# Side-chain replacements in a minibinder for ribosomal protein uL30m

The target is large ribosomal subunit protein uL30m from Saccharomycetales.

Target sequence: MVFYKVTLSRSLIGVPHTTKSIVKSLGLGKRGSIVYKKVNPAIAGSLAKVKELVKVEVTEHELTPSQQRELRKSNPGFIVEKRTID

Starting minibinder sequence: SELEYYATELGALLKFAAFASRGDKRLAYQIIDIMESMGRRLRKNAKSEDMRQMADMYDISVTALRRQASQ

Predicted starting complex, target first:
């Protein structure tokens, strides 16, 4: 399974409110924050609108246990295939 | 079904490029070039916002993979 690893690499100072809204909707907070998003057209469209603010990497799903727990609390729709096996 | 075709192809190409980036970077660049070519064709022929978003998906992926492969 392949994800976009998105890192907010620049400050949001001076950016339009609409751009800040897109960054927030991606789940990015402060400069340096990282989110993993499933590859799909809607996410890519959002990334294109904020591409100068973020660094995008393509990666297989590689969440630490701590990151997985945090994502489940904040984004319960996030799917981790390994969780179906105990 | 045209969108499904491009999405399925991108998913496969992303997996191959990500795998190749770990070992055979020449293969990774070849896959990335294919993705770029497909994305350019898709954008040139895009007739809907959904198709433009699909082209964005190719463009963002190509940019990311090239950065990763160049490191």
């Amino acid at each position: 399974m392949v994800f976009y690893k998105v890192t907010l690499s620049r400050s949001l100072i001076g950016v339009p409110h609409t751009t800040k809204s897109i960054v927030k909707s991606l789940g990015l907070g402060k400069r340096g924050s990282i989110v993993y998003k499933k590859v799909n057209p809607a996410i890519a469209g959002s990334l294109a609108k904020v591409k100068e603010l973020v660094k995008v990497e393509v990666t297989e799903h590689e969440l630490t246990p701590s990151q997985q727990r945090e994502l489940r609390k904040s984004n319960p729709g996030f799917i981790v295939e390994k969780r179906t096996i105990d | 079904s045209e969108l499904e075709y491009y999405a399925t192809e991108l998913g496969a190409l992303l997996k191959f490029a990500a795998f190749a980036s770990r070992g055979d970077k020449r293969l990774a660049y070849q896959i990335i070039d294919i993705m770029e070519s497909m994305g350019r064709r898709l954008r040139k022929n895009a007739k809907s916002e959904d198709m433009r978003q699909m082209a964005d998906m190719y463009d963002i992926s190509v940019t990311a993979l090239r950065r990763q492969a160049s490191q």

All structures and binding outcomes described here are computed, and none has been measured.

## Helix 3 and its surroundings

The first candidate changes the binder's D to Y at position 56 and L to F at position 65, and is predicted to diminish binding sharply. In the starting design, these helix 3 residues rest against target A48 and V58, respectively. With the aromatic rings present, the binder cannot be placed reliably, perhaps because one or both sites lack room. The starting sequence remains the working design.

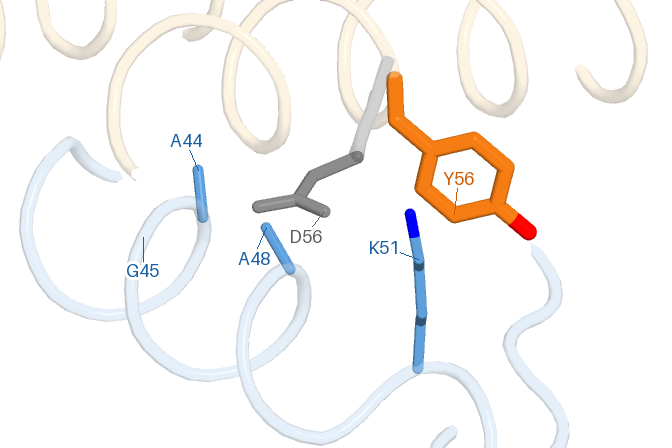
D to Y at position 56 near target A44, G45, A48 and K51, with the old side chain gray, the new one orange and target residues blue. These views use one predicted model apiece and draw its polar contacts as dashes; the description keeps to bonds found in a majority of the models.

Next come R to K at position 43 and M to V at position 54, which together are predicted to boost binding. Position 43, on helix 2, makes no lasting target contact with either side chain. Binder V54 touches target P41 as the methionine did, though the pose shifts. A compact hydrophobic group may suit the proline ring, but the contacts do not explain the gain. Both replacements enter the working design.

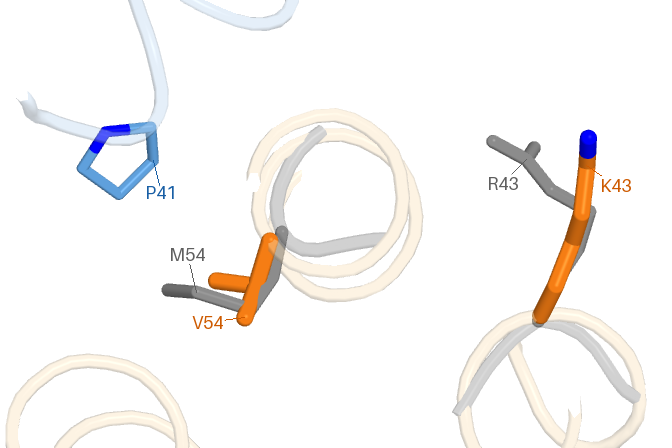
M to V at position 54 and R to K at position 43, with target P41 and the old binder overlaid on the new pose.

Combining M to Y at position 57, D to E at position 59 and Q to R at position 68 is predicted to diminish binding. In a shifted pose, binder E59 and R68 gain salt bridges to target K51 and E60, respectively. Binder Y57 still covers target N40, P41 and A44, but loses the backbone hydrogen bond that linked the methionine to target Y4. That loss may outweigh the new charge pairs, and the candidate is set aside.

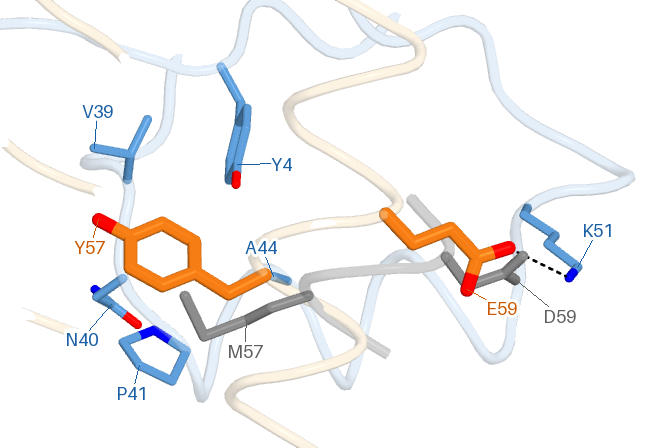
M to Y at position 57 and D to E at position 59, with target Y4, V39, N40, P41, A44 and K51.

With F to Q at position 19, A to W at position 64 and Q to L at position 68, predicted binding is greatly diminished. Binder F19 only grazes target R72 in the working design, whereas A64 sits against target V56 and E57, and Q68 hydrogen-bonds to the backbone of target V58. The candidate has no dependable pose. Tryptophan may crowd the target strand, and a leucine side chain cannot supply that hydrogen bond.

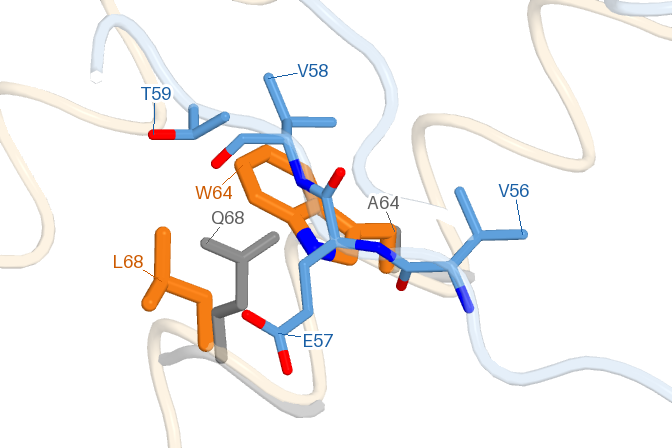
A to W at position 64 and Q to L at position 68, overlaid on the earlier pose beside target V56 through T59.

The next candidate carries M to L at position 57, I to L at position 60 and R to Y at position 67. It is predicted to diminish binding severely. Binder M57 and I60 normally cover a largely hydrophobic patch that includes target Y4, P41, A44 and L47, while R67 lies near the like charge of target K55. Although that charge pairing is removed, no clear pose remains, suggesting that shape may matter here as well as hydrophobicity.

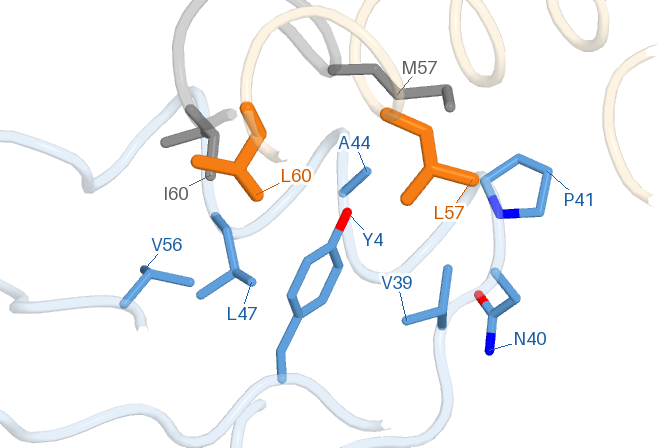
M to L at position 57 and I to L at position 60 among target Y4, V39, N40, P41, A44, L47 and V56.

## Helices 1 and 2

Replacing L with A at position 3, A with R at position 12 and K with R at position 43 is predicted to boost binding. None of these positions holds a steady target contact before or after, so the effect appears indirect. The binder shifts, bringing its A7 against target P41 and its loop residue R22 into a salt bridge with target E60. The working design takes all three replacements, which returns position 43 to its starting arginine.

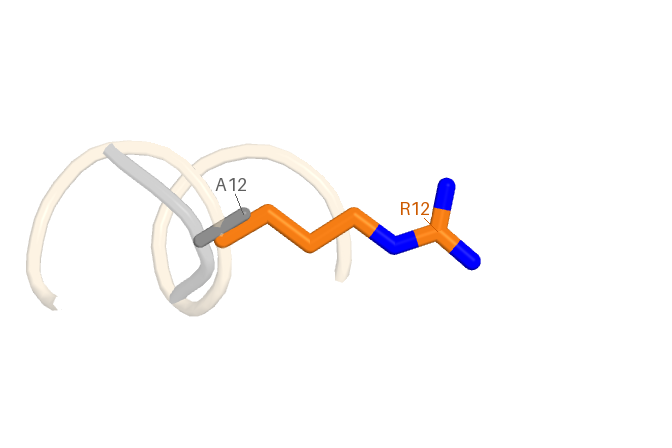
A to R at position 12, with no target residue near enough to draw.

## Contacts around target P41 and the K55 to T59 strand

Q to M at position 53, paired with A to F at position 64, is predicted to diminish binding heavily. In the working design, Q53 lies against target P41 and A64 against target V56 and E57. The candidate's placement is uncertain. As with tryptophan, a ring at position 64 may be too large, although the replacement at 53 could also contribute.

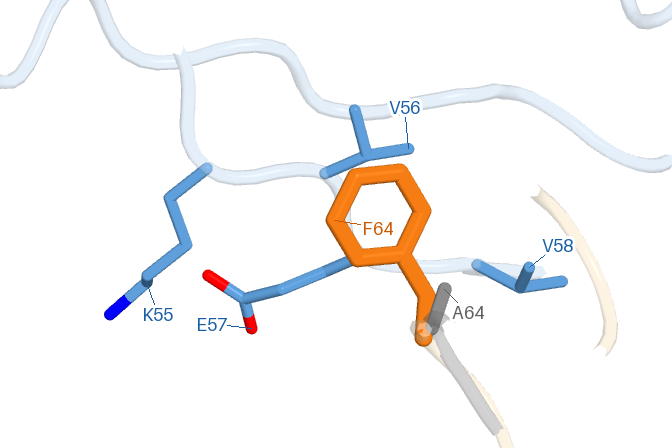
A to F at position 64, superimposed on the earlier pose beside target K55 through V58.

For K to I at position 15 with Q to E at position 68, the prediction is diminished binding. Binder K15 lightly brushes target V2 and E60, and in the shifted pose the isoleucine brushes only V2. Binder E68 keeps the hydrogen bond to the backbone of target V58 but puts a negative charge beside target E57. Repulsion is a plausible cost, and the pair is not kept.

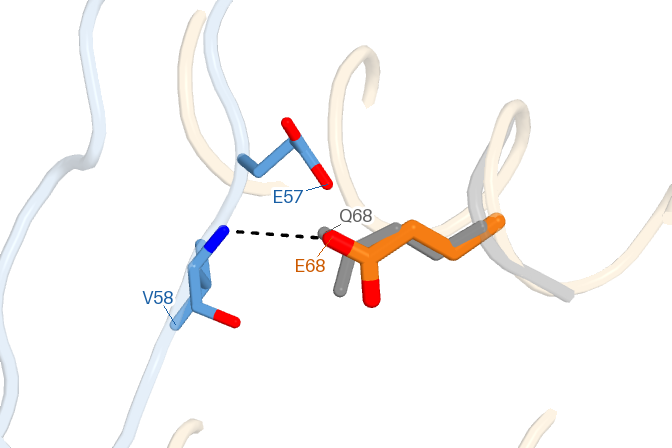
Q to E at position 68 beside target E57 and V58, with the old binder overlaid on the new pose.

Another candidate brings together M to F at position 57, A to S at position 64 and L to F at position 65. Predicted binding diminishes steeply. The original side chains meet the target around P41 and along V56 to V58, and no reliable arrangement survives their replacement. Rigid rings may fit these surfaces less well than methionine and leucine, while serine adds polarity at a close contact.

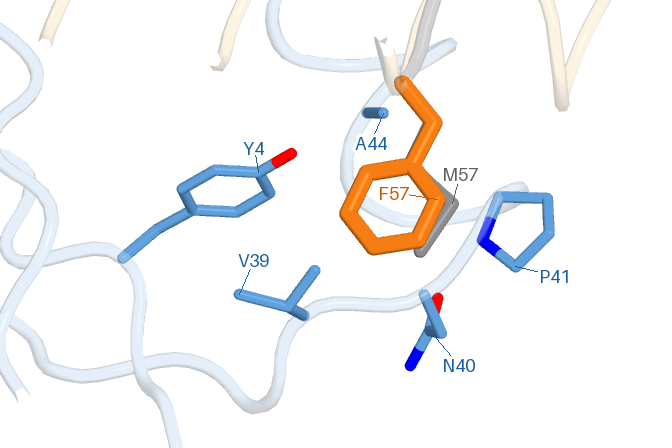
M to F at position 57, set on the earlier pose with target Y4, V39, N40, P41 and A44.

L to M at position 14, Q to M at position 53 and A to G at position 64 are together predicted to diminish binding greatly. Binder L14 had nestled among target V2, V39 and V58, with Q53 at target P41, but the new contacts cannot be assigned. Glycine removes the methyl group facing the target strand and tends to destabilize helices, so it is one possible cause.

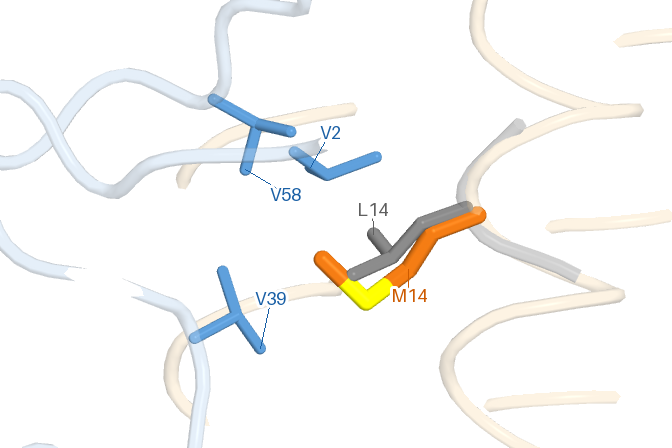
L to M at position 14, set on the earlier pose among target V2, V39 and V58.

Changing M to D at position 57 and I to Y at position 60 is predicted to diminish binding drastically. Binder M57 had spanned target V39, N40, P41 and A44, while I60 met target Y4, L47 and V56. The candidate finds no convincing pose. Burying aspartate's charge on this patch would probably be costly, and tyrosine may overfill the isoleucine's space.

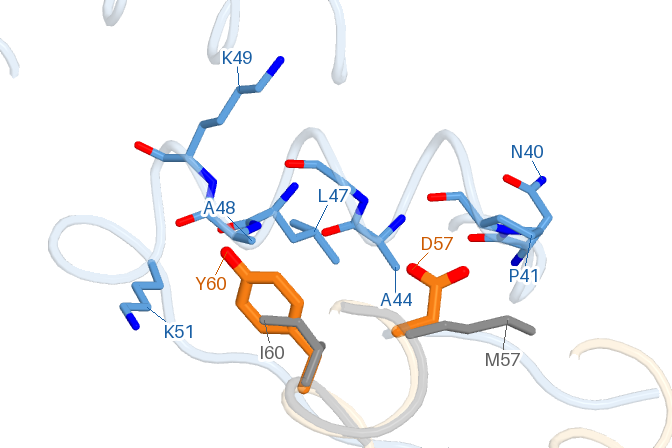
M to D at position 57 and I to Y at position 60 on the earlier pose, with target residues including P41, A44, L47 and A48.

The following candidate has R to K at position 22, A to S at position 64 and L to P at position 65, and its predicted binding is much diminished. Its pose is unresolved. Lysine could in principle preserve the salt bridge from binder R22 to target E60. Proline looks more disruptive, since it removes the leucine touching target V58 and breaks the helix's backbone hydrogen bonding, though its effect is not isolated.

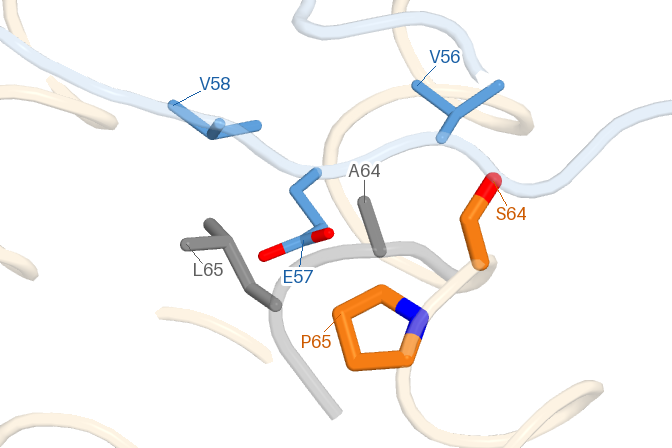
A to S at position 64 and L to P at position 65, overlaid on the earlier pose by target V56, E57 and V58.

Taken together, I to H at position 60, S to Q at position 61 and Q to K at position 68 are predicted to diminish binding strongly. The working design holds target Y4 through packing from I60 and a hydrogen bond from S61, while its Q68 bonds to the target strand. No trustworthy pose emerges for the candidate. A polar ring beside a longer hydrogen-bonding side chain may spoil the fit around that tyrosine.

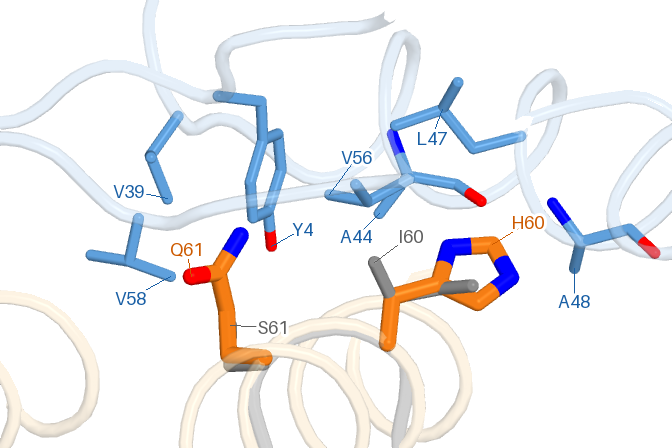
I to H at position 60 and S to Q at position 61 on the earlier pose, with target residues including Y4, L47 and V56.

With R to L at position 22, D to T at position 56 and A to S at position 64, binding is predicted to diminish sharply. Leucine cannot form the salt bridge to target E60, and branched threonine may sit poorly where binder D56 met target A44, G45 and A48. The new contacts are unknown. Every candidate with serine at 64 fares badly, but each carries other replacements too.

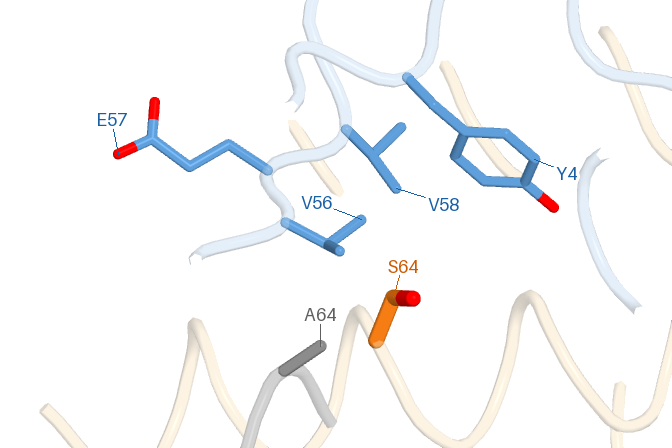
A to S at position 64, with target Y4, V56, E57 and V58.

Next are V to Y at position 54, I to Y at position 60 and L to G at position 65, a set predicted to diminish binding severely. It adds bulk where the binder met target P41 and Y4, and removes the side chain that touched target V58. Either crowding or lost packing could explain why the binder has no settled position.

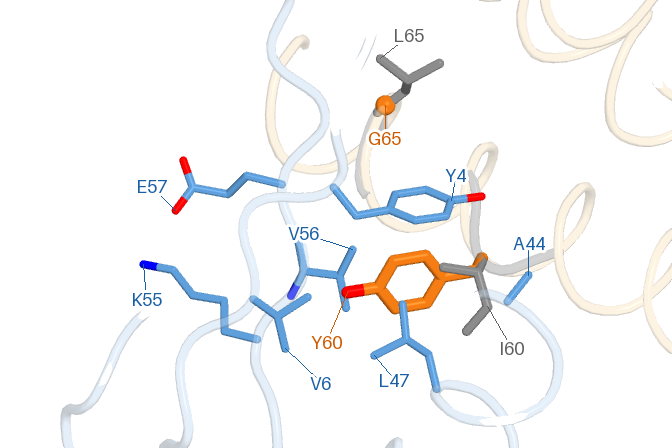
I to Y at position 60 and L to G at position 65 on the earlier pose, with target residues including Y4, L47, V56 and E57.

Pairing Q to I at position 53 with Q to R at position 68 greatly diminishes predicted binding. The glutamines had contacted target P41 and the target strand at E57 and V58, respectively, and the candidate's pose is indeterminate. Arginine at 68 kept its hydrogen bond in an earlier candidate, which casts some suspicion on the isoleucine, although that candidate also lost ground.

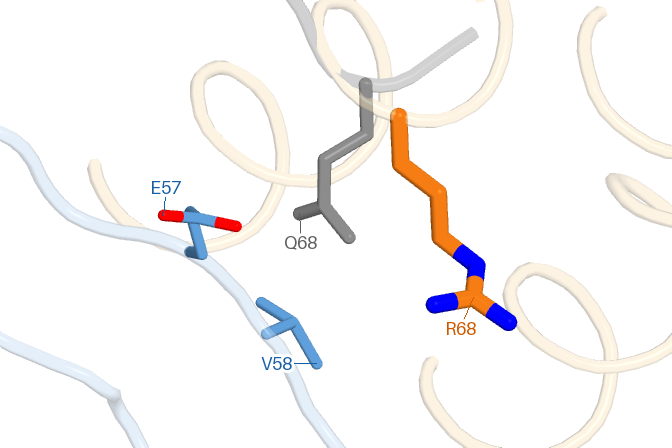
Q to R at position 68, superimposed on the earlier pose next to target E57 and V58.

Q to L at position 53 and D to Q at position 56 are predicted to diminish binding by a wide margin. Binder L53 still touches target P41, but Q56 retains target A48 while losing A44 and G45. As the pose shifts, binder I60 leaves target V56 and binder A64 leaves target E57. The pair seems to unsettle packing farther along helix 3, and the working design stays as it is.

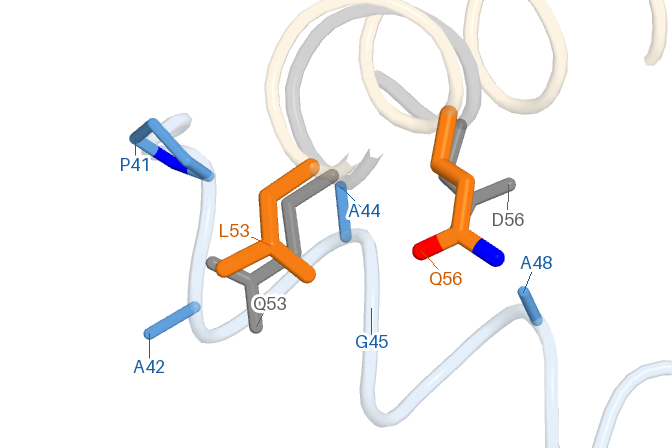
Q to L at position 53 and D to Q at position 56, with target P41, A42, A44, G45 and A48.

## Helix 1 opposite target V2 and E60

K to I at position 15 and F to R at position 16 are predicted to boost binding greatly. Where the lysine only skimmed target V2 and E60, binder I15 now lies against target V2 and V58. The phenylalanine had no persistent contact, but binder R16 leans on target V2 and forms a salt bridge with target E60.

The pose shifts too: binder T8 takes over from A7 at target P41, binder R12 hydrogen-bonds to the backbone of target V39, and binder F19 meets target V58, while binder L14 leaves target V2 and V39. Isoleucine at 15 made little contact when paired with E68, so it may depend on R16 to reach the valines. Both replacements join the working design.

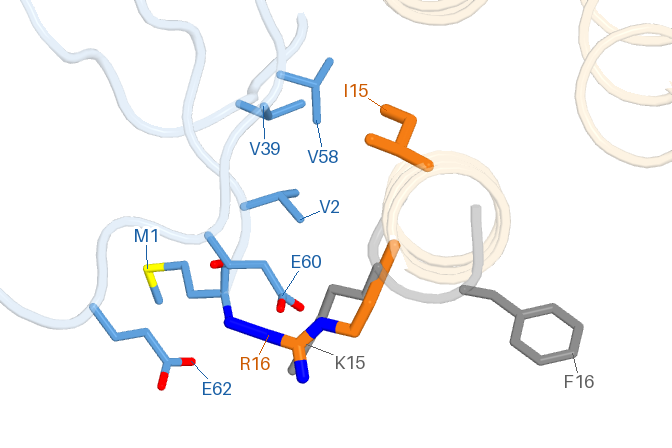
K to I at position 15 and F to R at position 16, with target M1, V2, V39, V58, E60 and E62 and the old binder overlaid on the new pose.

A candidate with R to L at position 16 and V to I at position 54 is predicted to diminish binding strongly. Binder I54 still meets target P41, but L16 keeps neither the arginine's packing nor its salt bridge. Binder T8, R12 and I15 lose their respective contacts with target P41, V39 and V2, while binder L14 and R22 return to the interface. This reversal suggests that R16 holds helix 1 in place, though a cost from I54 cannot be excluded. Neither replacement is kept.

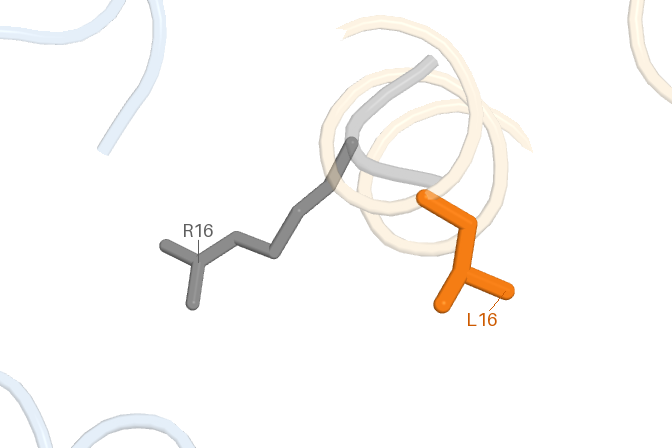
R to L at position 16, with the old binder overlaid on the new pose and no target residue close enough to draw.

## The whole interface

The best design carries L to A at position 3, A to R at position 12, K to I at position 15, F to R at position 16 and M to V at position 54. It is predicted to bind far better than the start, with a confidently modelled interface.

Final sequence: SEAEYYATELGRLLIRAAFASRGDKRLAYQIIDIMESMGRRLRKNAKSEDMRQVADMYDISVTALRRQASQ

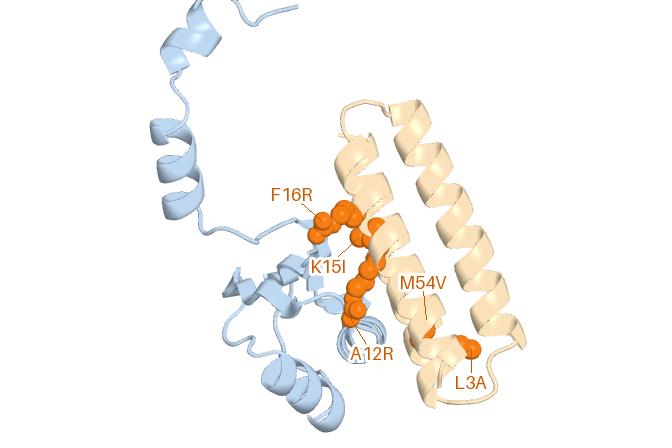
The final complex, with the target pale blue, the binder pale orange and side chains that differ from the start as orange spheres.

The predictions favor a helix 3 with moderately sized nonpolar side chains at its center: V54 at target P41, M57 across target V39 to P41 and A44, I60 at target Y4, L47 and A48, and L65 at target V58. Small A64 fits against target V56 and E57. Around them, binder S61 hydrogen-bonds to target Y4, neutral Q68 bonds to the backbone of target V58, and polar Q53 and D56 line the target helix.

On helix 1, the predictions favor an aliphatic residue at 15 for target V2 and V58, beside a long, positive side chain at 16 for target E60. Binder T8, R12 and F19 extend that contact.

They disfavor candidates that put aromatic rings into the contact face of helix 3, introduce glycine or proline at the target strand, make position 53 hydrophobic, add charge at 57 or 68, or give up R16. Because the replacements all come in groups, these preferences are firmer for the combinations than for any single residue.